# Side-chain substitutions in a minibinder against a MarR-type protein

The surface this binder covers is mostly helical, a stretch of oily and aromatic side chains with charged and polar ones scattered around it. It belongs to an HTH marR-type domain-containing protein, and the binder is a 66-residue miniprotein with three helices. All the structures and outcomes here come from computer predictions assessed at the interface, and none has been measured.

Target sequence: MPNTFVTNPSFFKLDATLKRIRNYWQKTFDIHKVDITVDQWLLIENLYKHKKITHNELAKLTSKDITTVSRIIELLVKKELVLREGSPQDRRKVFLQLTVKGADKYKEARPLVLEMRKTGWNHLTEDDFQELTRILDVIYNNVPDEVTLTKQVSEDK

Starting design: QRLSPEERAALRSFLIGLLEFLLFFFGANAAAGANEDVGDEDFENPRDARVARDYRRIQRVTRRLQ

Modelled complex:
Amino acid sequence: MPNTFVTNPSFFKLDATLKRIRNYWQKTFDIHKVDITVDQWLLIENLYKHKKITHNELAKLTSKDITTVSRIIELLVKKELVLREGSPQDRRKVFLQLTVKGADKYKEARPLVLEMRKTGWNHLTEDDFQELTRILDVIYNNVPDEVTLTKQVSEDK
Amino acid sequence: QRLSPEERAALRSFLIGLLEFLLFFFGANAAAGANEDVGDEDFENPRDARVARDYRRIQRVTRRLQ
């Protein structure tokens, strides 16, 4: 029988929609010479909001794996938009924060991001938002818990 | 067997897409609830609080599918 997630048209539509959004945002940044990528913006926005956080915290906030976050942070450090700061109390703890230049980049890009976000909401209503949250609740409850996932492996042996 | 390795990967990819969608449409406030010590009163409006709760819940189940 076909796998509903692999053959589900809604899965492909979400992916295609995200690609269109990313392209729109990147072209807008390029036209206005903001000189950052969309993924760089997502990290900058979170660093601006949370001020001083670790790579792991940033990975959670952006839903990216730690190696992807580290690669993007390295590029942002090269651009002098982000700095790394060690903790004298715990040598394994490295904090990330925006530089002054990074905070200025956030302020430069933010009006464009707000307009693009507003455009994304065109024709969507409060009822659409409520339906989105209802759908997220349903999806959450349908995902098998950890016990159910591991039980199948054990019983097969 | 409910989910094959391929089905788990596809579901995980879909859930990551939903999280990215929330970040694009609601910004960094969407992920603010990743810290469980943050209460509803820490958000400017109830909409941000609801999104942050949903983001945290979807993120939690996404990690279980690794």

The binder's first helix runs from the target's F5 and F11 past I21 and W25 to W121. Its second lies by the target's E45, K49 and L61, and its third follows the target from F129 to V143. Each trial makes one or two substitutions in the best design so far, called the reference, and is compared with it.

## Trial 1: I58→V

The binder's I58, in the third helix, rests against the target's Y140. With valine there, the design is a poorer predicted binder. V58 only grazes the target's L136 and Y140, which suggests that a side chain one carbon smaller cannot quite reach the aromatic ring.

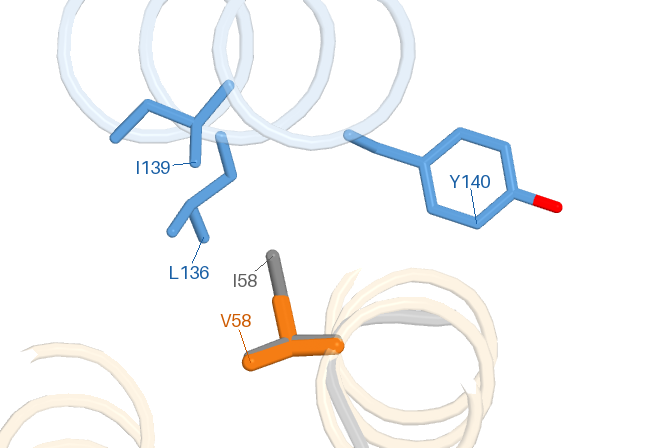
Binder I58→V beside target L136, I139 and Y140, with the old side chain in gray, the new one in orange and target residues in blue. Throughout, dashed lines are the polar contacts of just the one model drawn; only those that persist from model to model count as bonds in the text.

## Trial 2: E7→S and R50→H

In the first helix, E7 brushes the target's N3. In the third, R50 lies against the target's F129 and T133 and hydrogen-bonds to Q130. Together, the substitutions make a poorer predicted binder.

S7 gains a hydrogen bond to the target's N3, but H50 keeps only T133. Histidine may lack the reach that arginine has, though the two changes cannot be judged separately.

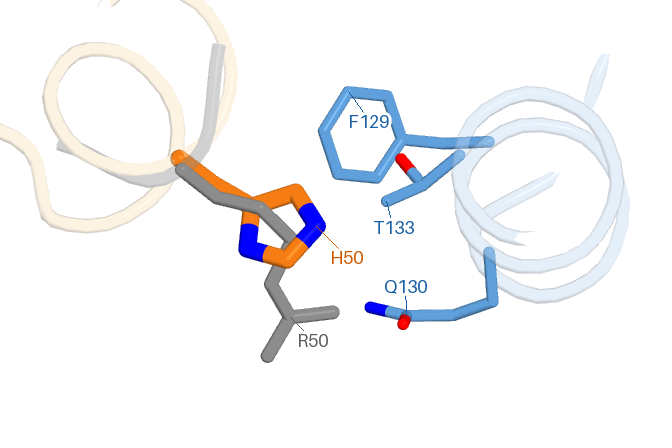
Binder R50→H with target F129, Q130 and T133.

## Trial 3: L15→I

L15, in the first helix, makes glancing contact with the target's I139 and V143. Its isomer gives a poorer predicted binder. I15 just skims I139, and the neighboring binder residue F14 loses its hold on I139. Branching closer to the backbone may disturb the local fit, despite some new contacts elsewhere.

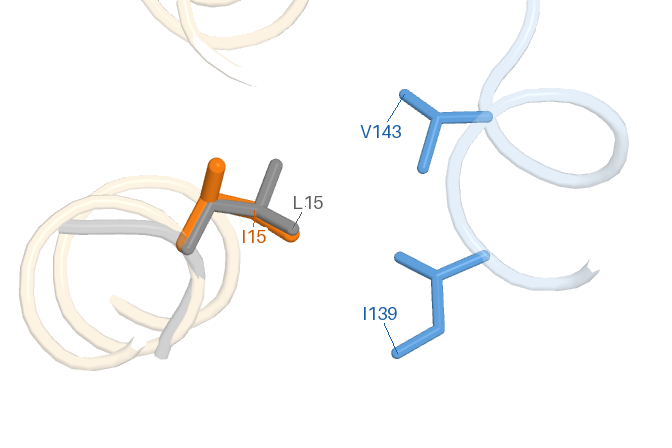
Binder L15→I with target I139 and V143.

## Trial 4: R8→L and R47→F

R8 hardly meets the target's L149, while R47, in the third helix, leans on the target's F129. Replacing both arginines with hydrophobic residues yields a poorer predicted binder.

L8 stays marginal, F47 still meets F129, and the binder's R50 slips off that ring. The added hydrophobicity finds no new partner, but the contacts do not reveal which substitution is costly.

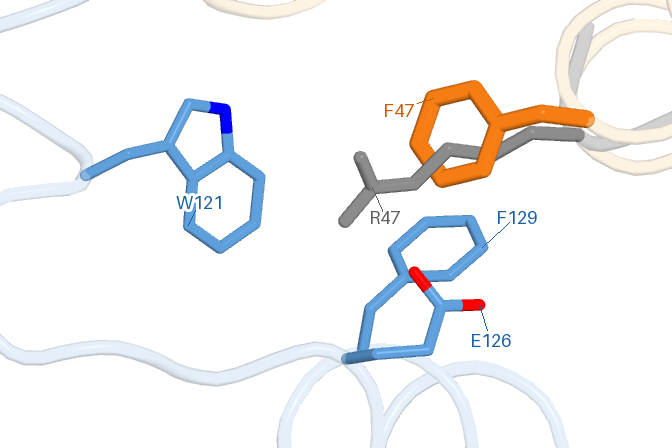
Binder R47→F with target W121, E126 and F129.

## Trial 5: I16→R

I16, in the first helix, only just reaches the target's S63. The arginine variant is a better predicted binder and becomes the reference.

R16 hydrogen-bonds to the backbone of the target's S63 and forms a salt bridge with D65. A long, positive side chain plausibly suits this polar edge better than isoleucine does. Elsewhere, the binder's F26 picks up the target's L132, while the binder's R53 loses its salt bridge to D137.

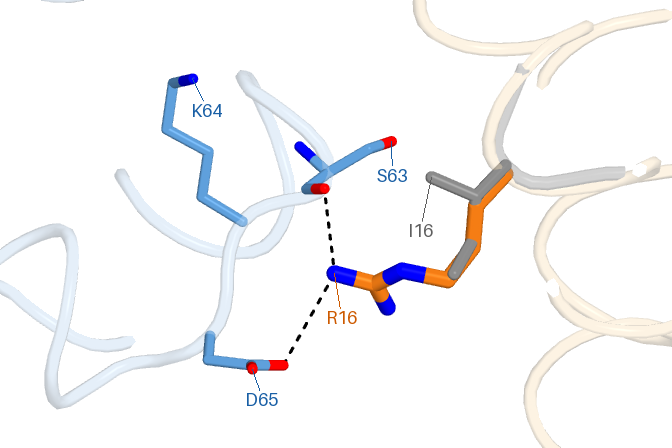
Binder I16→R with target S63, K64 and D65.

## Trial 6: F24→M and R47→S

F24, near the end of the first helix, nestles among the target's L18, I21, R22, W25 and V38, and its backbone hydrogen-bonds to R117. R47 rests on the target's F129. This pair produces a far poorer predicted binder.

M24 trades L18 and V38 for L42, and S47 still touches F129. The binder's R16 and F25 lose their hydrogen bonds to the target's S63 and W121, respectively. Flexible methionine may seat the helix differently, or serine may cover F129 too thinly; the trial cannot tell these apart.

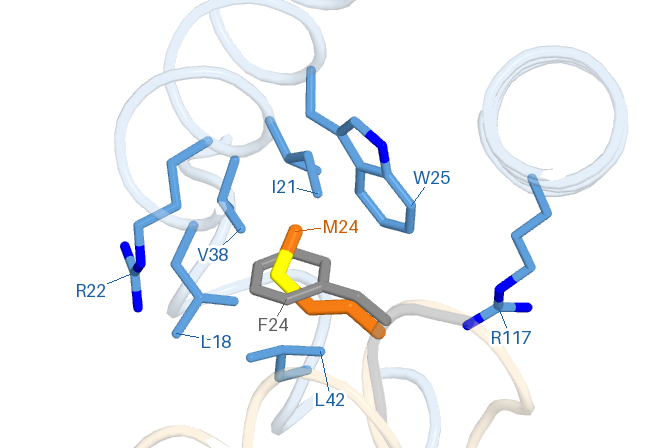
Binder F24→M with target L18, I21, R22, W25, V38, L42 and R117.

## Trial 7: A10→I and G39→A

A10, in the first helix, sits at the fringe of the target's V6 and F11, and G39 is in a loop with no consistent target contact. The result is a poorer predicted binder, so R16 remains the only change carried forward.

I10 does settle against V6, and A39 stays clear of the target. However, the same R16 and F25 hydrogen bonds disappear. Bulk at position 10 might nudge the helix, or the loop might need glycine's flexibility.

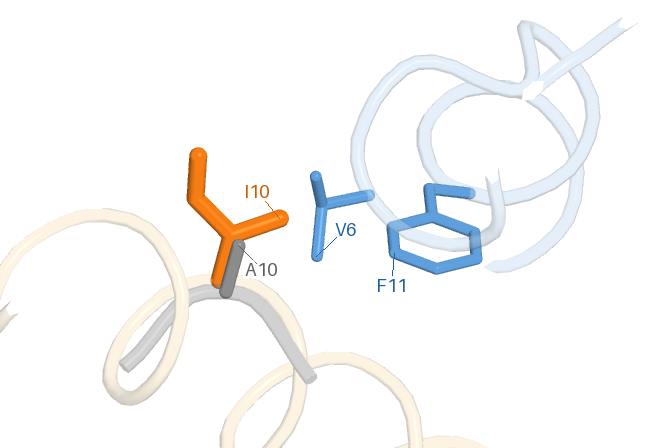
Binder A10→I with target V6 and F11.

## Trial 8: A10→S and L23→A

A10 again starts in faint contact with the target's V6 and F11, while L23, farther along the helix, presses against the target's T62. The doubly substituted design is a poorer predicted binder.

S10 meets V6. A23 makes a backbone hydrogen bond to the target's R117 but no longer reaches T62, and the binder's R16 loses its salt bridge. Removing most of the leucine side chain probably leaves a gap, although serine may share the blame.

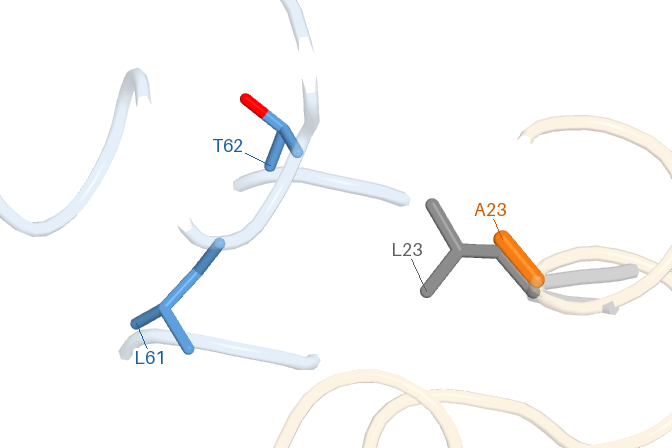
Binder L23→A with target L61 and T62.

## Trial 9: F14→L

The binder's F14 gathers the target's F5, F11, L14 and I139 around one ring. Leucine in its place makes for a poorer predicted binder.

Of those partners, only F11 remains, and the binder's F21, F24 and F26 also shed hydrophobic contacts. The broad ring appears to span target residues far apart in sequence, which leucine is too small to do.

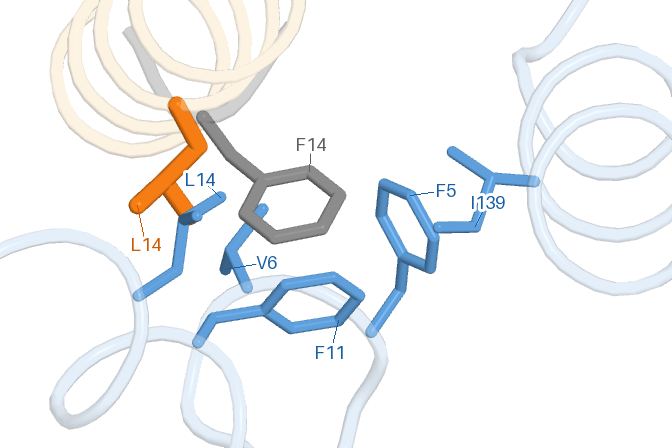
Binder F14→L with target F5, V6, F11, L14 and I139.

## Trial 10: L15→W and F24→I

L15 lightly touches the target's I139 and V143, and F24 occupies the site lined by the target's L18, I21, R22, W25 and V38. As a predicted binder, this variant is about level with the reference, and neither substitution is kept.

W15 lies against the target's I139 and Y140, while I24 retains just W25 and the backbone bond to R117. A gain at one position could be offsetting a loss at the other, or both changes could be nearly neutral.

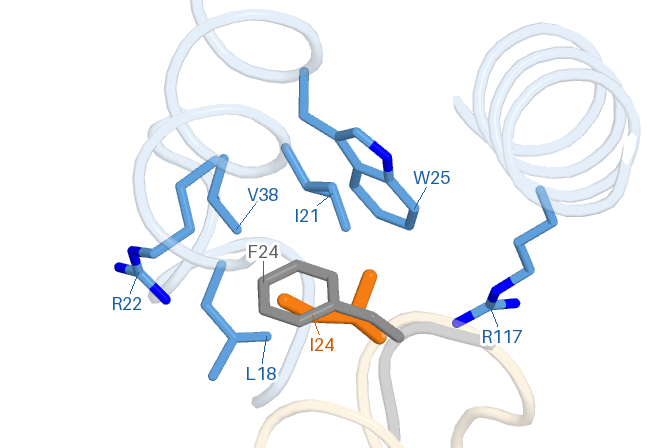
Binder F24→I with target L18, I21, R22, W25, V38 and R117.

## Trial 11: A28→G

A28, in the second helix, tucks against the target's E45, N46 and K49. Without its methyl group, the design is a poorer predicted binder.

G28 makes a backbone hydrogen bond to E45 but gives up the packing. Alanine likely fills this small space while steadying the helix, which glycine tends to loosen.

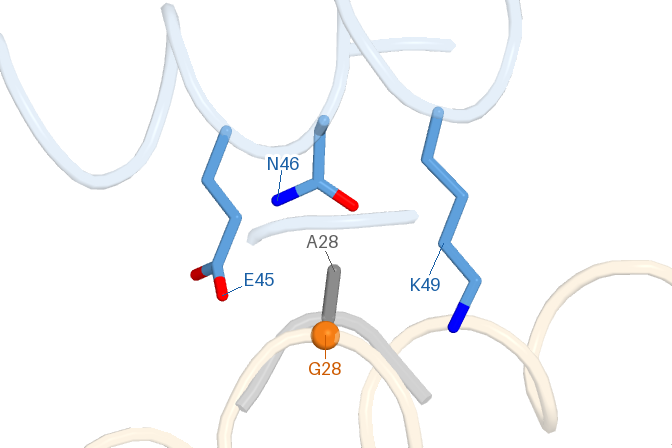
Binder A28→G with target E45, N46 and K49.

## Trial 12: R16→L and F24→L

R16 holds the target's S63 backbone and D65, and F24 contacts the target's L18, I21, R22, W25 and V38. With leucine at both positions, the design is a better predicted binder and takes over as the reference.

L16 merely brushes S63. L24 sits against the target's W25 and L42 and keeps the backbone bond to R117. Elsewhere, the binder's E20 closes onto the target's R22, its A34 meets L61, and its R53 regains the salt bridge to D137, though some other contacts go.

The substituted residues now touch less of the target, so their own contacts do not explain the gain. The binder may settle more comfortably as a whole, and neither leucine can be credited alone.

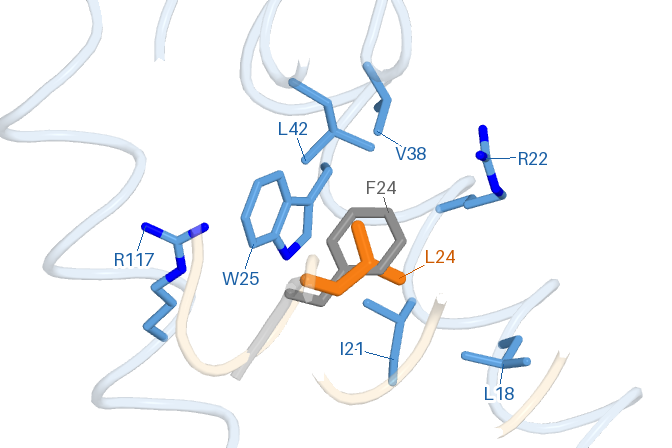
Binder F24→L with target L18, I21, R22, W25, V38, L42 and R117.

## Trial 13: L65→Y

L65, at the end of the third helix, rests on the target's V143. Tyrosine here gives a poorer predicted binder. Y65 keeps V143 and adds a hydrogen bond to the backbone of the target's P144, so the contacts offer no clear reason for the decline.

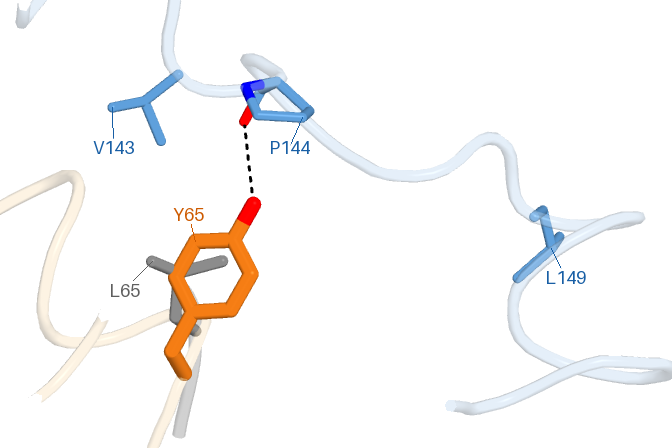
Binder L65→Y with target V143, P144 and L149.

## Trial 14: F21→W

F21, in the first helix, lies against the target's L132. Enlarging the ring makes the design a far poorer predicted binder.

W21 still meets L132, but the binder's L18, L22 and I58 lose the target's I139, L136 and Y140, respectively. The binder's E20 also ends up near the target's D39, bringing negative charges together. Tryptophan seems too bulky here and may lever its neighbors out of place.

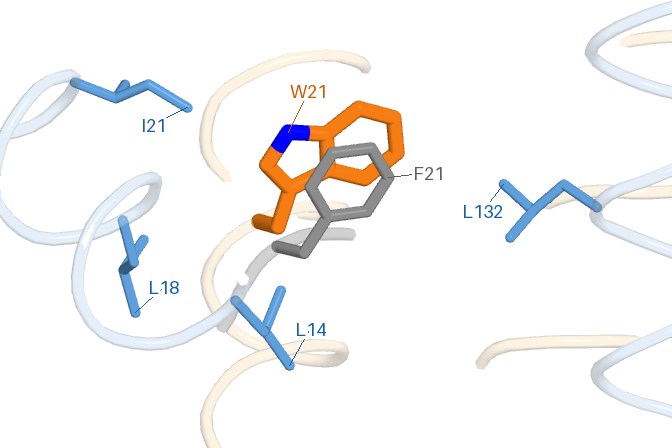
Binder F21→W with target L14, L18, I21 and L132.

## Trial 15: F25→L and R53→K

F25, in the first helix, fits against the target's I21, G120 and W121, and R53, in the third, pairs with the target's D137. These conservative-looking substitutions add up to a poorer predicted binder.

L25 keeps only W121, and K53 finds no lasting partner. Either loss could matter: leucine covers less surface than a flat ring, and lysine carries arginine's charge with less reach.

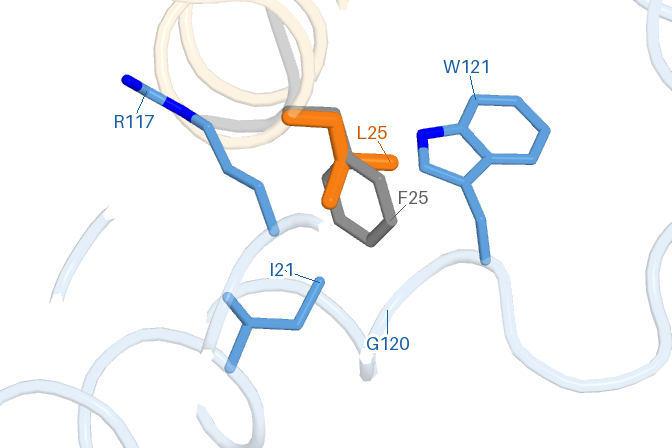
Binder F25→L with target I21, R117, G120 and W121.

## Trial 16: L18→M and F26→W

The binder's L18 sits among the target's L14, L136 and I139, and its F26 touches the target's W121 and F129. What emerges is a far poorer predicted binder, and the reference stands.

M18 keeps L14 but exchanges L136 and I139 for L132, while W26 holds only W121. As with F21→W, the binder's L22 leaves L136 and its E20 approaches the target's D39. The resemblance suggests crowding in the hydrophobic core, from either substitution or both.

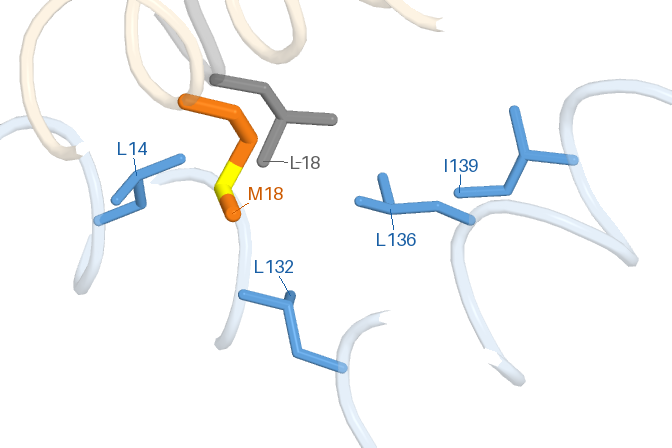
Binder L18→M with target L14, L132, L136 and I139.

## The final design

The best design comes from trial 12 and differs from the start by I16→L and F24→L. It is a far better predicted binder than the starting design, and its interface is modelled with confidence.

Final design: QRLSPEERAALRSFLLGLLEFLLLFFGANAAAGANEDVGDEDFENPRDARVARDYRRIQRVTRRLQ

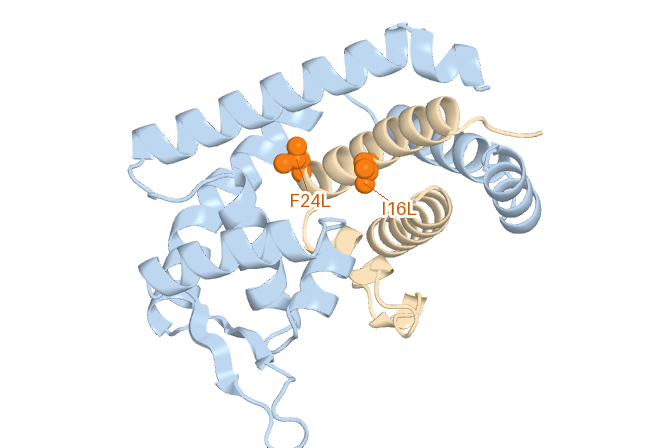
The whole final complex, with the target in pale blue, the binder in pale orange and the side chains that differ from the start as orange spheres.

## What this target wants from a binder

The predictions favor a closely fitted hydrophobic face on the binder's first helix. Phenylalanine suits position 14, between the target's F5, F11, L14 and I139, and position 21, against L132. The best design also keeps binder L18, L22, L23, F25 and F26, although those that were varied changed only in pairs. Leucines at 16 and 24 are favored together, and arginine at 16 is preferred to the original isoleucine.

In the other helices, the predictions favor alanine at 28 against the target's E45, N46 and K49, isoleucine at 58 to reach Y140, and leucine at 65 on V143. Binder arginines line the edge, with R47 and R50 along the target's F129 and T133, and R53 and R57 paired with D137.

They disfavor trimming binder positions 14, 28 or 58, and isoleucine at 15. Above all, they warn against added bulk in the core, such as tryptophan at 21, and against the pairings L18→M with F26→W and F24→M with R47→S. An extra hydrogen bond or contact does not by itself improve predicted binding here, so judge each substitution by how the whole interface fits around it.